# Side-chain substitutions in a minibinder against a DinB-like domain

A methionine, the first of an adjacent pair, sits in a loop of a DinB-like domain-containing protein from an Acidobacteriota bacterium. The site around it includes hydrophobic helical surfaces, several histidines and a lysine-rich loop, and it is the target of a 70-residue minibinder. All structures and binding effects described here are calculated, not measured.

Target sequence: MQSQKIYVKILRSLTTYERVLQTSSEETFTCPSDSGGWSRSQVFSHVFGVNGWILARVEDWPNNTYEQSKGQPMLVRLIFFLGTLGPKKIKAPKVIQDQVSLLSKKEASDLLEKFKVHLHKVMPTLDSIPSNRGWNHPMMGFLSAHQWYQLIEIHTRHHEKQLS

Starting binder sequence: SESLMERMQKVFKKLMKSPVDGSDLLFDVSMNPPVLESKASGGSSAAKKAVEEAKKEMKKVDDELEKELN

Here is the predicted structure of the unmutated complex.
Amino acid sequence: MQSQKIYVKILRSLTTYERVLQTSSEETFTCPSDSGGWSRSQVFSHVFGVNGWILARVEDWPNNTYEQSKGQPMLVRLIFFLGTLGPKKIKAPKVIQDQVSLLSKKEASDLLEKFKVHLHKVMPTLDSIPSNRGWNHPMMGFLSAHQWYQLIEIHTRHHEKQLS
Amino acid sequence: SESLMERMQKVFKKLMKSPVDGSDLLFDVSMNPPVLESKASGGSSAAKKAVEEAKKEMKKVDDELEKELN
Repeated sequence: MQSQKIYVKILRSLTTYERVLQTSSEETFTCPSDSGGWSRSQVFSHVFGVNGWILARVEDWPNNTYEQSKGQPMLVRLIFFLGTLGPKKIKAPKVIQDQVSLLSKKEASDLLEKFKVHLHKVMPTLDSIPSNRGWNHPMMGFLSAHQWYQLIEIHTRHHEKQLS
Repeated sequence: SESLMERMQKVFKKLMKSPVDGSDLLFDVSMNPPVLESKASGGSSAAKKAVEEAKKEMKKVDDELEKELN
């Protein structure tokens, strides 16, 4: 039930990504943003790279997860209860931002379609995963596999705003 | 009386300047493949520093949240 609601929300956000692929030229797709940030191409590369990494770990959860050993910080619990991220601004260093590959429109389209297939395949797996199984996020600490899946939705919706 | 969840939501809104601003911060740092794959020593010195700075900021926010609710 919860995983299906999250899945549907991800699909809704993906319509924006699909529209960008349909309406942009190759030049517009790869052009840096007006503010000097990521191109639309780089947004696709980052979003579906991260999301694909998460899906792969959830899919093979017996080998990628462990039992929660301590409680989560209050902020983390609140973030996932509200489905929104925390209040403080911390920008990624330029060196991390520059590690994102440019994709052609064809490459981005292929990546998006692979993600959609994978997302659908993994969704029912979540019903099998105990709610206390997950792995460590480098900054938030332990997150359950269900929270990692929800993080895909939060992440995809977050970057949707950069594609306007 | 007001439930704990309602209180937490009020404090969260107070601590956020904007939902958009807060969202950018966590994902700019936390959802980068080199950062996510960095376990013990992996990644560059800049990546390790960014993770440590983000952890400090998250801790400050968590402490503020806990203080506001208690």

Each mutant is built from the running best, which is initially the starting design. Substitutions always refer to the binder.

## 1. M58F

Met58 lies in the binder's fourth helix and has no assignable contacts, because the starting design cannot be placed reliably. With phenylalanine here, predicted affinity is higher, and the mutant becomes the running best. The ring rests against target Leu75, Val76, Met139 and Met140. It probably anchors the binder by filling the hydrophobic space between a target helix and the methionine loop.

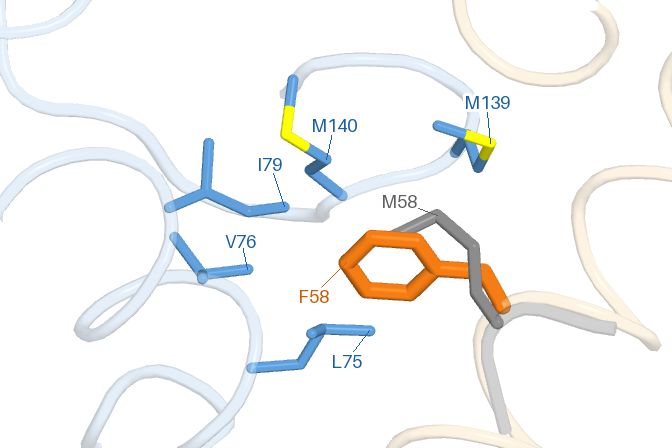
M58F, with the old side chain in gray, the new one in orange, and target Leu75, Val76, Ile79, Met139 and Met140 in blue. These views use one predicted model apiece and draw its polar contacts as dashes; the text goes by what most predictions agree on, which may be fewer bonds.

## 2. S23E

Ser23, in a binder loop, only grazes target Lys88. The glutamate mutant scores about level with the running best and is not kept. Glu23 finds no lasting partner despite the nearby lysines, which may explain why its charge adds little. Elsewhere, binder Asp28 gains a hydrogen bond to target His159.

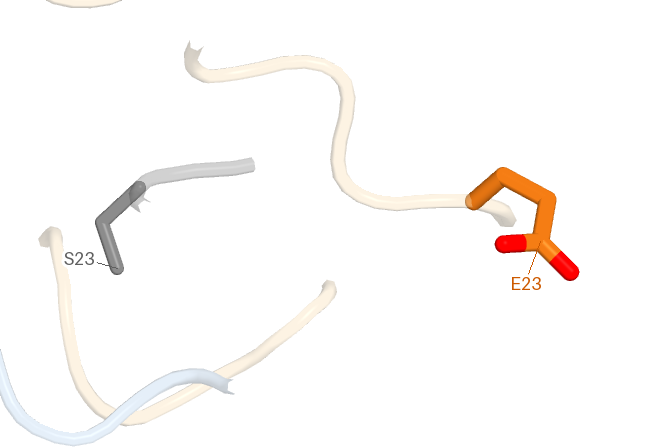
S23E, with the old binder overlaid on the new pose and no target residue near enough to draw.

## 3. M31S

Met31, in the binder's second helix, lies against target Leu151 and His155, and its backbone hydrogen-bonds to target His46. Serine weakens the modelled interaction and is dropped. The mutant has no dependable pose, suggesting that a small polar side chain cannot replace methionine's packing.

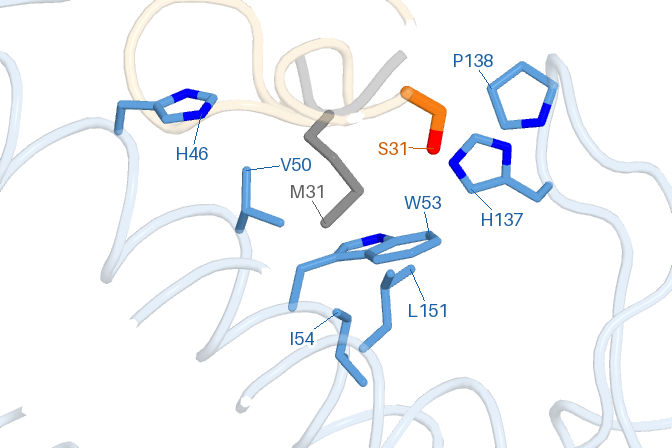
M31S overlaid on the earlier pose, near target His46, Val50, His137 and Leu151.

## 4. L25N

Leu25, in a binder loop, contacts target Pro93. The asparagine mutant is more likely to bind, by the model, and takes over as the running best. Asn25 hydrogen-bonds to the backbone of target Pro87, while binder Met16 gains contact with target Leu85 and Lys88, including a backbone hydrogen bond to the latter. A polar residue may let the binder settle more closely along this loop's exposed backbone.

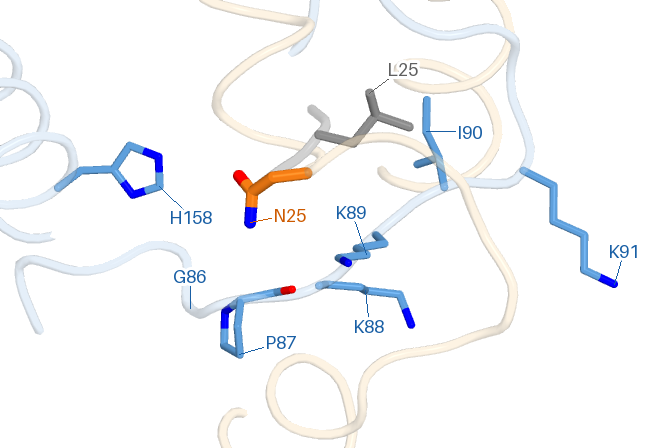
L25N beside target residues Gly86 to Lys91 and His158.

## 5. M5R

Met5, in the binder's first helix, touches target Phe81. Arginine leaves predicted affinity essentially unchanged, so the running best stands. Arg5 lies along target Phe81 and Leu82 and hydrogen-bonds to the Phe81 backbone. Binder Ser23, however, loses its hydrogen bonds to target Ile90 and Ala92, and the gains and losses may cancel.

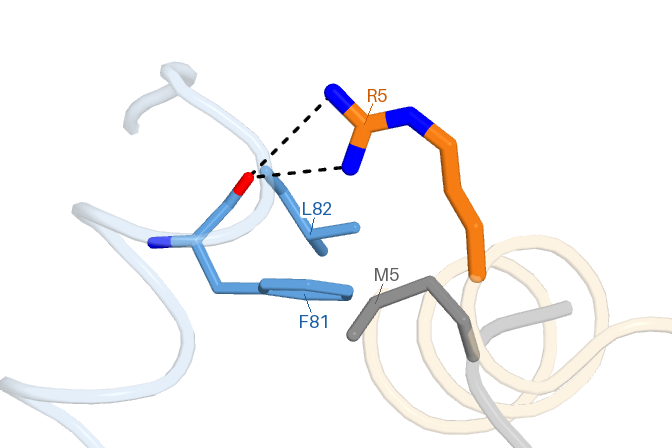
M5R beside target Phe81 and Leu82, with the old binder overlaid on the new pose.

## 6. F58M

Binder Phe58 now contacts target Leu75, Val76, Ile79, Met139 and Met140. The reversion to methionine scores below the running best and is set aside. Met58 keeps the target's methionine pair and reaches Pro73, but loses Leu75, Val76 and Ile79. A flexible chain apparently bridges the patch less well than a broad ring.

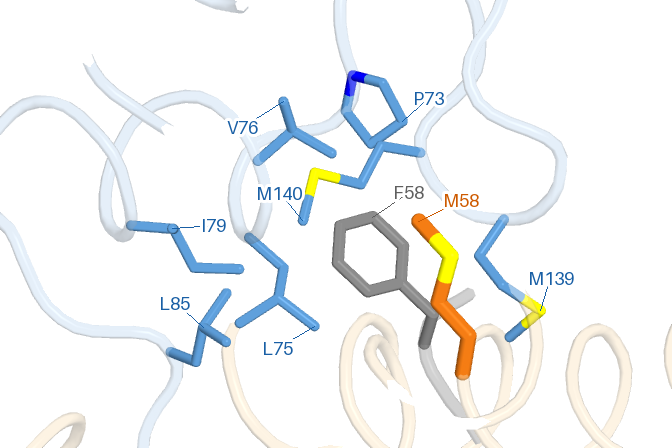
F58M among target Pro73, Leu75, Val76, Ile79, Met139 and Met140.

## 7. F58Q

Glutamine replaces the same binder phenylalanine, between the target's Leu75 helix and methionine pair. Predicted affinity is far lower, and Phe58 stays. No reliable pose remains. Glutamine resembles methionine in length, so its poorer showing probably reflects the cost of burying an amide among nonpolar groups.

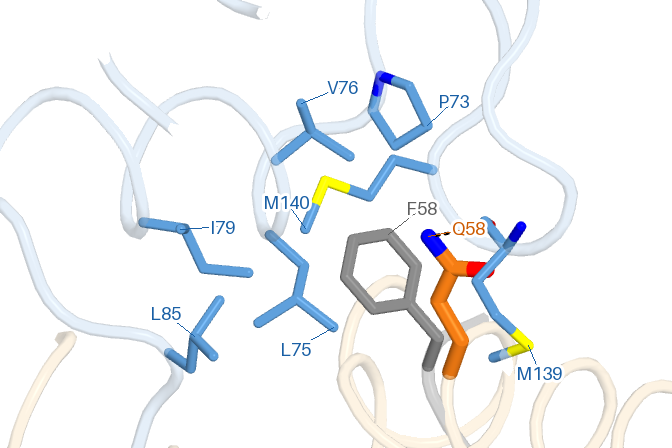
F58Q near target Leu75, Val76, Ile79, Met139 and Met140.

## 8. M5Q/D21W/N25Q/A54L

Binder Met5 touches target Phe81, Asp21 skims Lys91, Asn25 bonds to the Pro87 backbone, and Ala54, in the fourth helix, meets Met139. Together the substitutions weaken the modelled interaction, and none is retained. The pose shifts, with Trp21 reaching target Leu75 and Gln25 losing the Pro87 bond, although Gln5 and Leu54 keep their partners. Binder Met16 and Ser23 lose backbone bonds to the target loop. That loosening may be the cost, but no one substitution can be blamed.

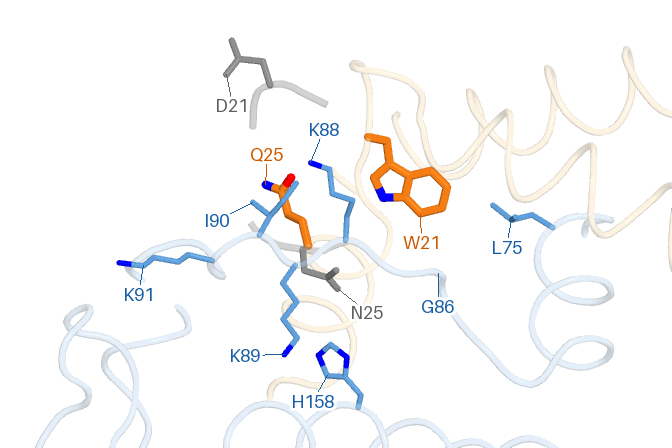
N25Q and D21W, with target Leu75, Lys88, Ile90, Lys91 and His158.

## 9. M31Y

Binder Met31 rests on target Leu151 and His155. With tyrosine in its place, the design is less likely to bind, by the model, and is discarded. Tyr31 contacts target Val50 instead, and binder Phe12 and Met16 lose target Leu85. Since serine also scores lower, this position seems to need methionine's flexible, nonpolar shape more than bulk alone.

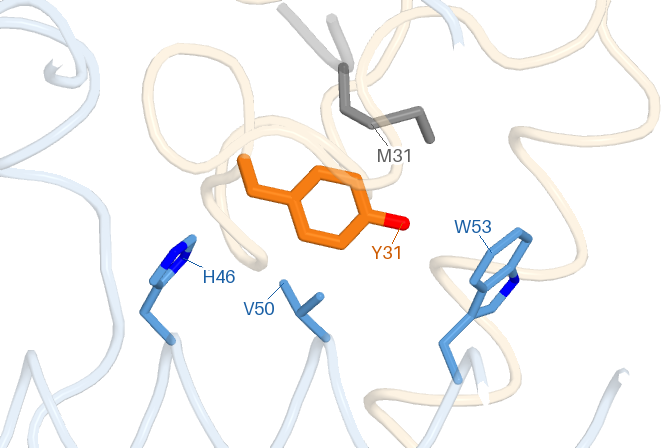
M31Y near target His46, Val50 and Trp53, with the old binder overlaid on the new pose.

## 10. M5R/Q9R/N25D/P34M

In the binder's first helix, Met5 and Gln9 touch target Phe81 and Leu82, respectively. Binder Asn25 bonds to the Pro87 backbone, and Pro34, in the third helix, brushes target Gln99. This combination scores above the running best and replaces it. Arg5 adds a hydrogen bond to the Phe81 backbone, Arg9 keeps Leu82, and Met34 reaches target Val95 and Ile96. Asp25 makes only light contact, though its charge may suit target Lys88 and Lys89. M5R alone made little difference, and the gain cannot be assigned to any one substitution.

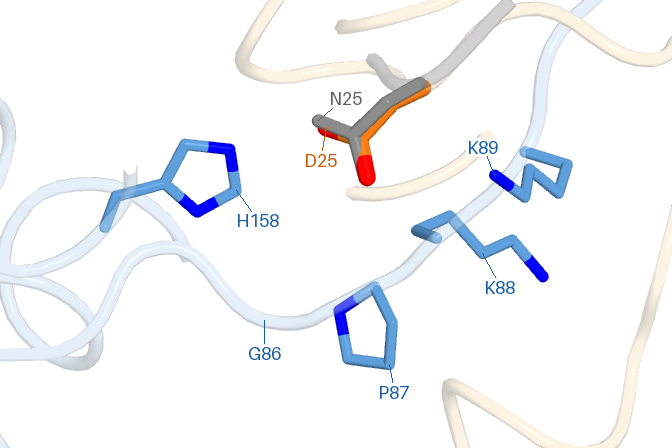
N25D beside target Gly86, Pro87, Lys88, Lys89 and His158.

## 11. V20D

Val20, in a binder loop, makes marginal contact with target Lys89. Aspartate strengthens the modelled interaction, giving a new running best. Asp20 has no persistent target partner, but binder Met16 recovers the backbone bond to target Lys88 lost in the previous step, and binder Glu53 meets target Ile90. Other contacts disappear, so the explanation is uncertain. An acid may simply suit an exposed position near a basic loop.

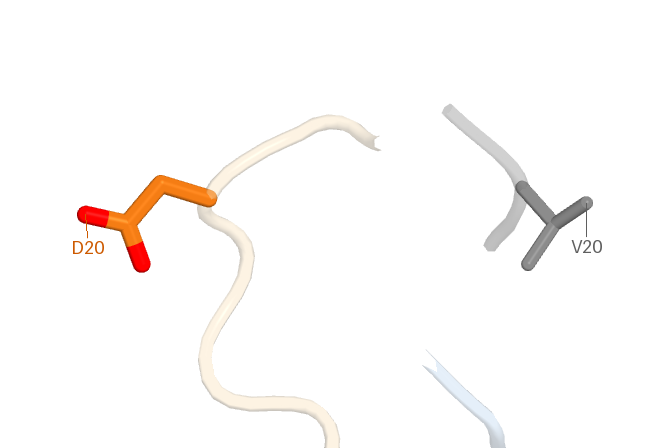
V20D, with the old binder overlaid on the new pose and no target residue within drawing range.

## 12. S30A/M34P/V35I/F58M

Binder Ser30 touches target Met139 and bonds through its backbone to His137. Binder Met34 now only skims target Gln99, Val35 contacts Pro138, and Phe58 fills the hydrophobic patch. Predicted affinity is lower for this set, which is not carried forward. Ala30 and Ile35 preserve their contacts, Pro34 has no steady partner, and Met58 loses target Val76 and Ile79. F58M is a plausible contributor, given its earlier cost alone, though the others may matter too.

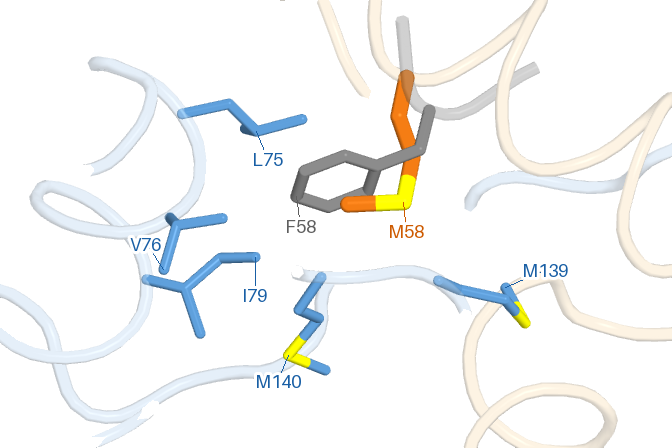
F58M with target Leu75, Val76, Ile79, Met139 and Met140.

## 13. N32M

Asn32, in the loop between the binder's second and third helices, lightly touches target Ile96 and Gln97. The methionine mutant scores far below the running best and is rejected. Met32 lies against target Val95 and Ile96, but the pose shifts, and binder Leu15 and Ser18 lose hydrogen bonds to target Lys88 and Lys89. The new hydrophobic contact may draw the binder out of a better arrangement.

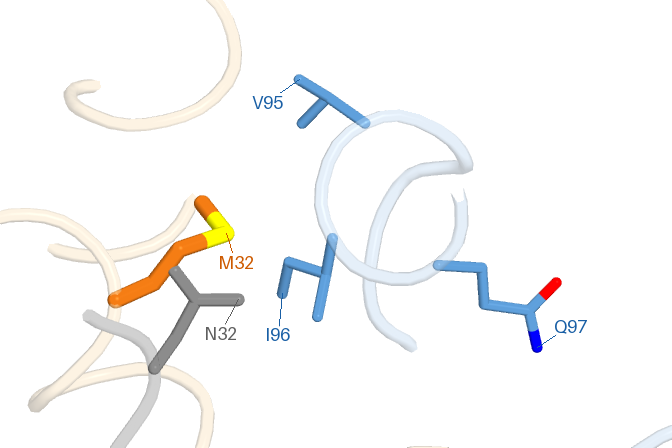
N32M beside target Val95, Ile96 and Gln97.

## 14. L15D/S18Q/S23Y/M31N

The backbone of binder Leu15 bonds to target Lys88, while Ser18 contacts Lys88 and bonds to the Lys89 backbone. Binder Ser23 grazes the same loop, and Met31 meets target Leu151 and His155. The modelled interaction becomes much weaker, leaving the running best in place. In a shifted pose, Asp15 and Gln18 lose those bonds, Tyr23 lies along target Lys91 to Pro93, and Asn31 trades its packing for a hydrogen bond to His137. Disturbing both the loop pairing and the Met31 site probably hurts, but their shares cannot be separated.

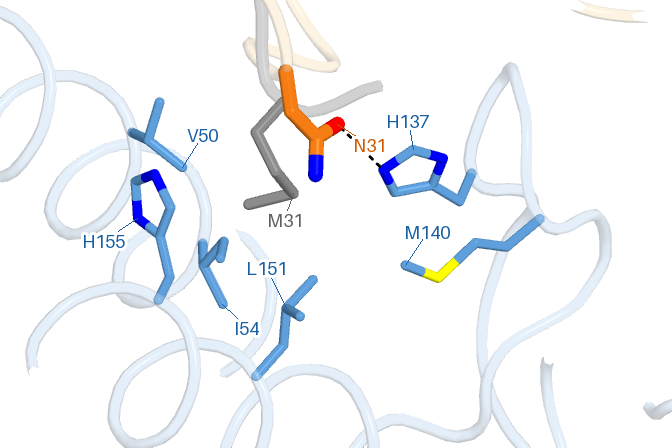
M31N among target Val50, Ile54, His137, Met140, Leu151 and His155.

## 15. S30M

Ser30, in the binder's second helix, contacts target Met139 and makes a backbone hydrogen bond to His137. Methionine lowers predicted affinity and is not adopted. Met30 keeps both interactions and adds packing with target His137 and Met140, yet binder Leu26 loses Met139 and binder Met16 loses its backbone bond to Lys88. The longer side chain may displace its neighbours.

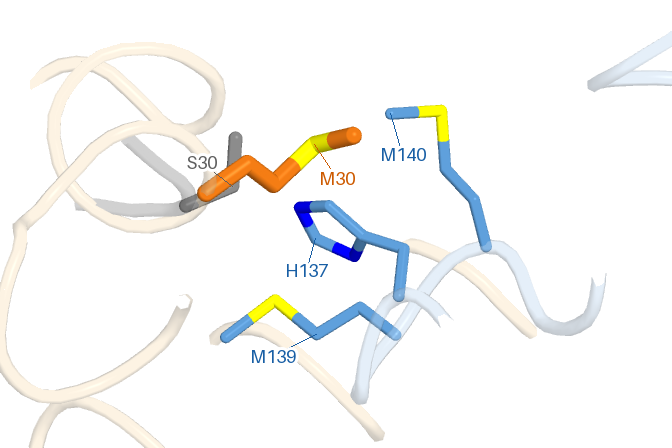
S30M against target His137, Met139 and Met140.

## 16. V35P

Val35, in the binder's third helix, sits against target Pro138. By the model, the proline mutant is far less likely to bind, and valine is retained. Pro35 leaves Pro138 and only brushes target Gln99, while binder Arg9 and Phe27 lose target Leu82 and Ile154, respectively. Proline lacks a backbone amide hydrogen and may distort the helix, which could explain such distant losses.

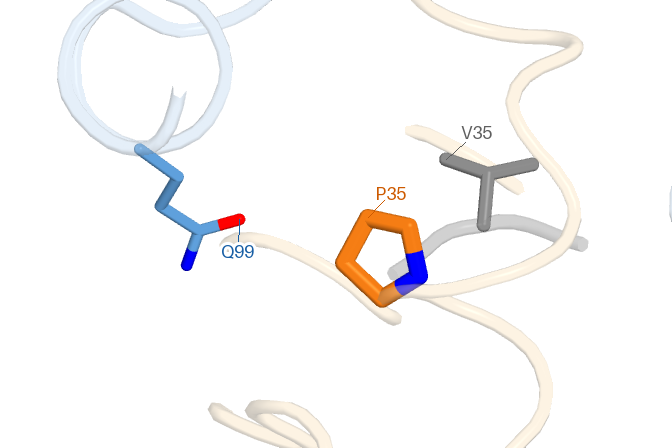
V35P near target Gln99, with the old binder overlaid on the new pose.

## What the predictions favor

The overall best is mutant 11, which differs from the start by M5R/Q9R/V20D/L25D/P34M/M58F. It scores far above the starting design, and its interface is predicted with confidence.

Final binder sequence: SESLRERMRKVFKKLMKSPDDGSDDLFDVSMNPMVLESKASGGSSAAKKAVEEAKKEFKKVDDELEKELN

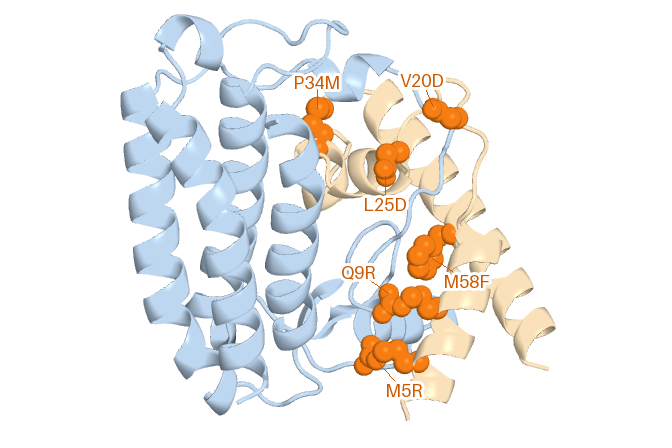
The final complex, with the target in pale blue, the binder in pale orange and the side chains that differ from the start as orange spheres.

The predictions most clearly favor an aromatic ring at binder position 58, spanning target Leu75, Val76, Ile79, Met139 and Met140. They also favor methionine at 31, against target Leu151 and His155, and a branched nonpolar residue at 35, against Pro138. Binder Phe12, Phe27 and Leu36 supply further hydrophobic contact, although they are never varied here.

The target's lysine-rich loop is held largely through backbone hydrogen bonds, from binder positions 15, 16, 18, 24 and 26 to target Lys88, Lys89 and Ile90. Nearby, the model prefers aspartate at binder position 20 and a short polar residue at 25, with Asn32 and the small Ser30 left intact.

The changes to avoid are methionine and especially glutamine at 58, serine or tyrosine at 31, proline at 35, and methionine at 30 or 32. In these predictions, extra local packing is a poor trade when it loosens the binder's hold on the target loop.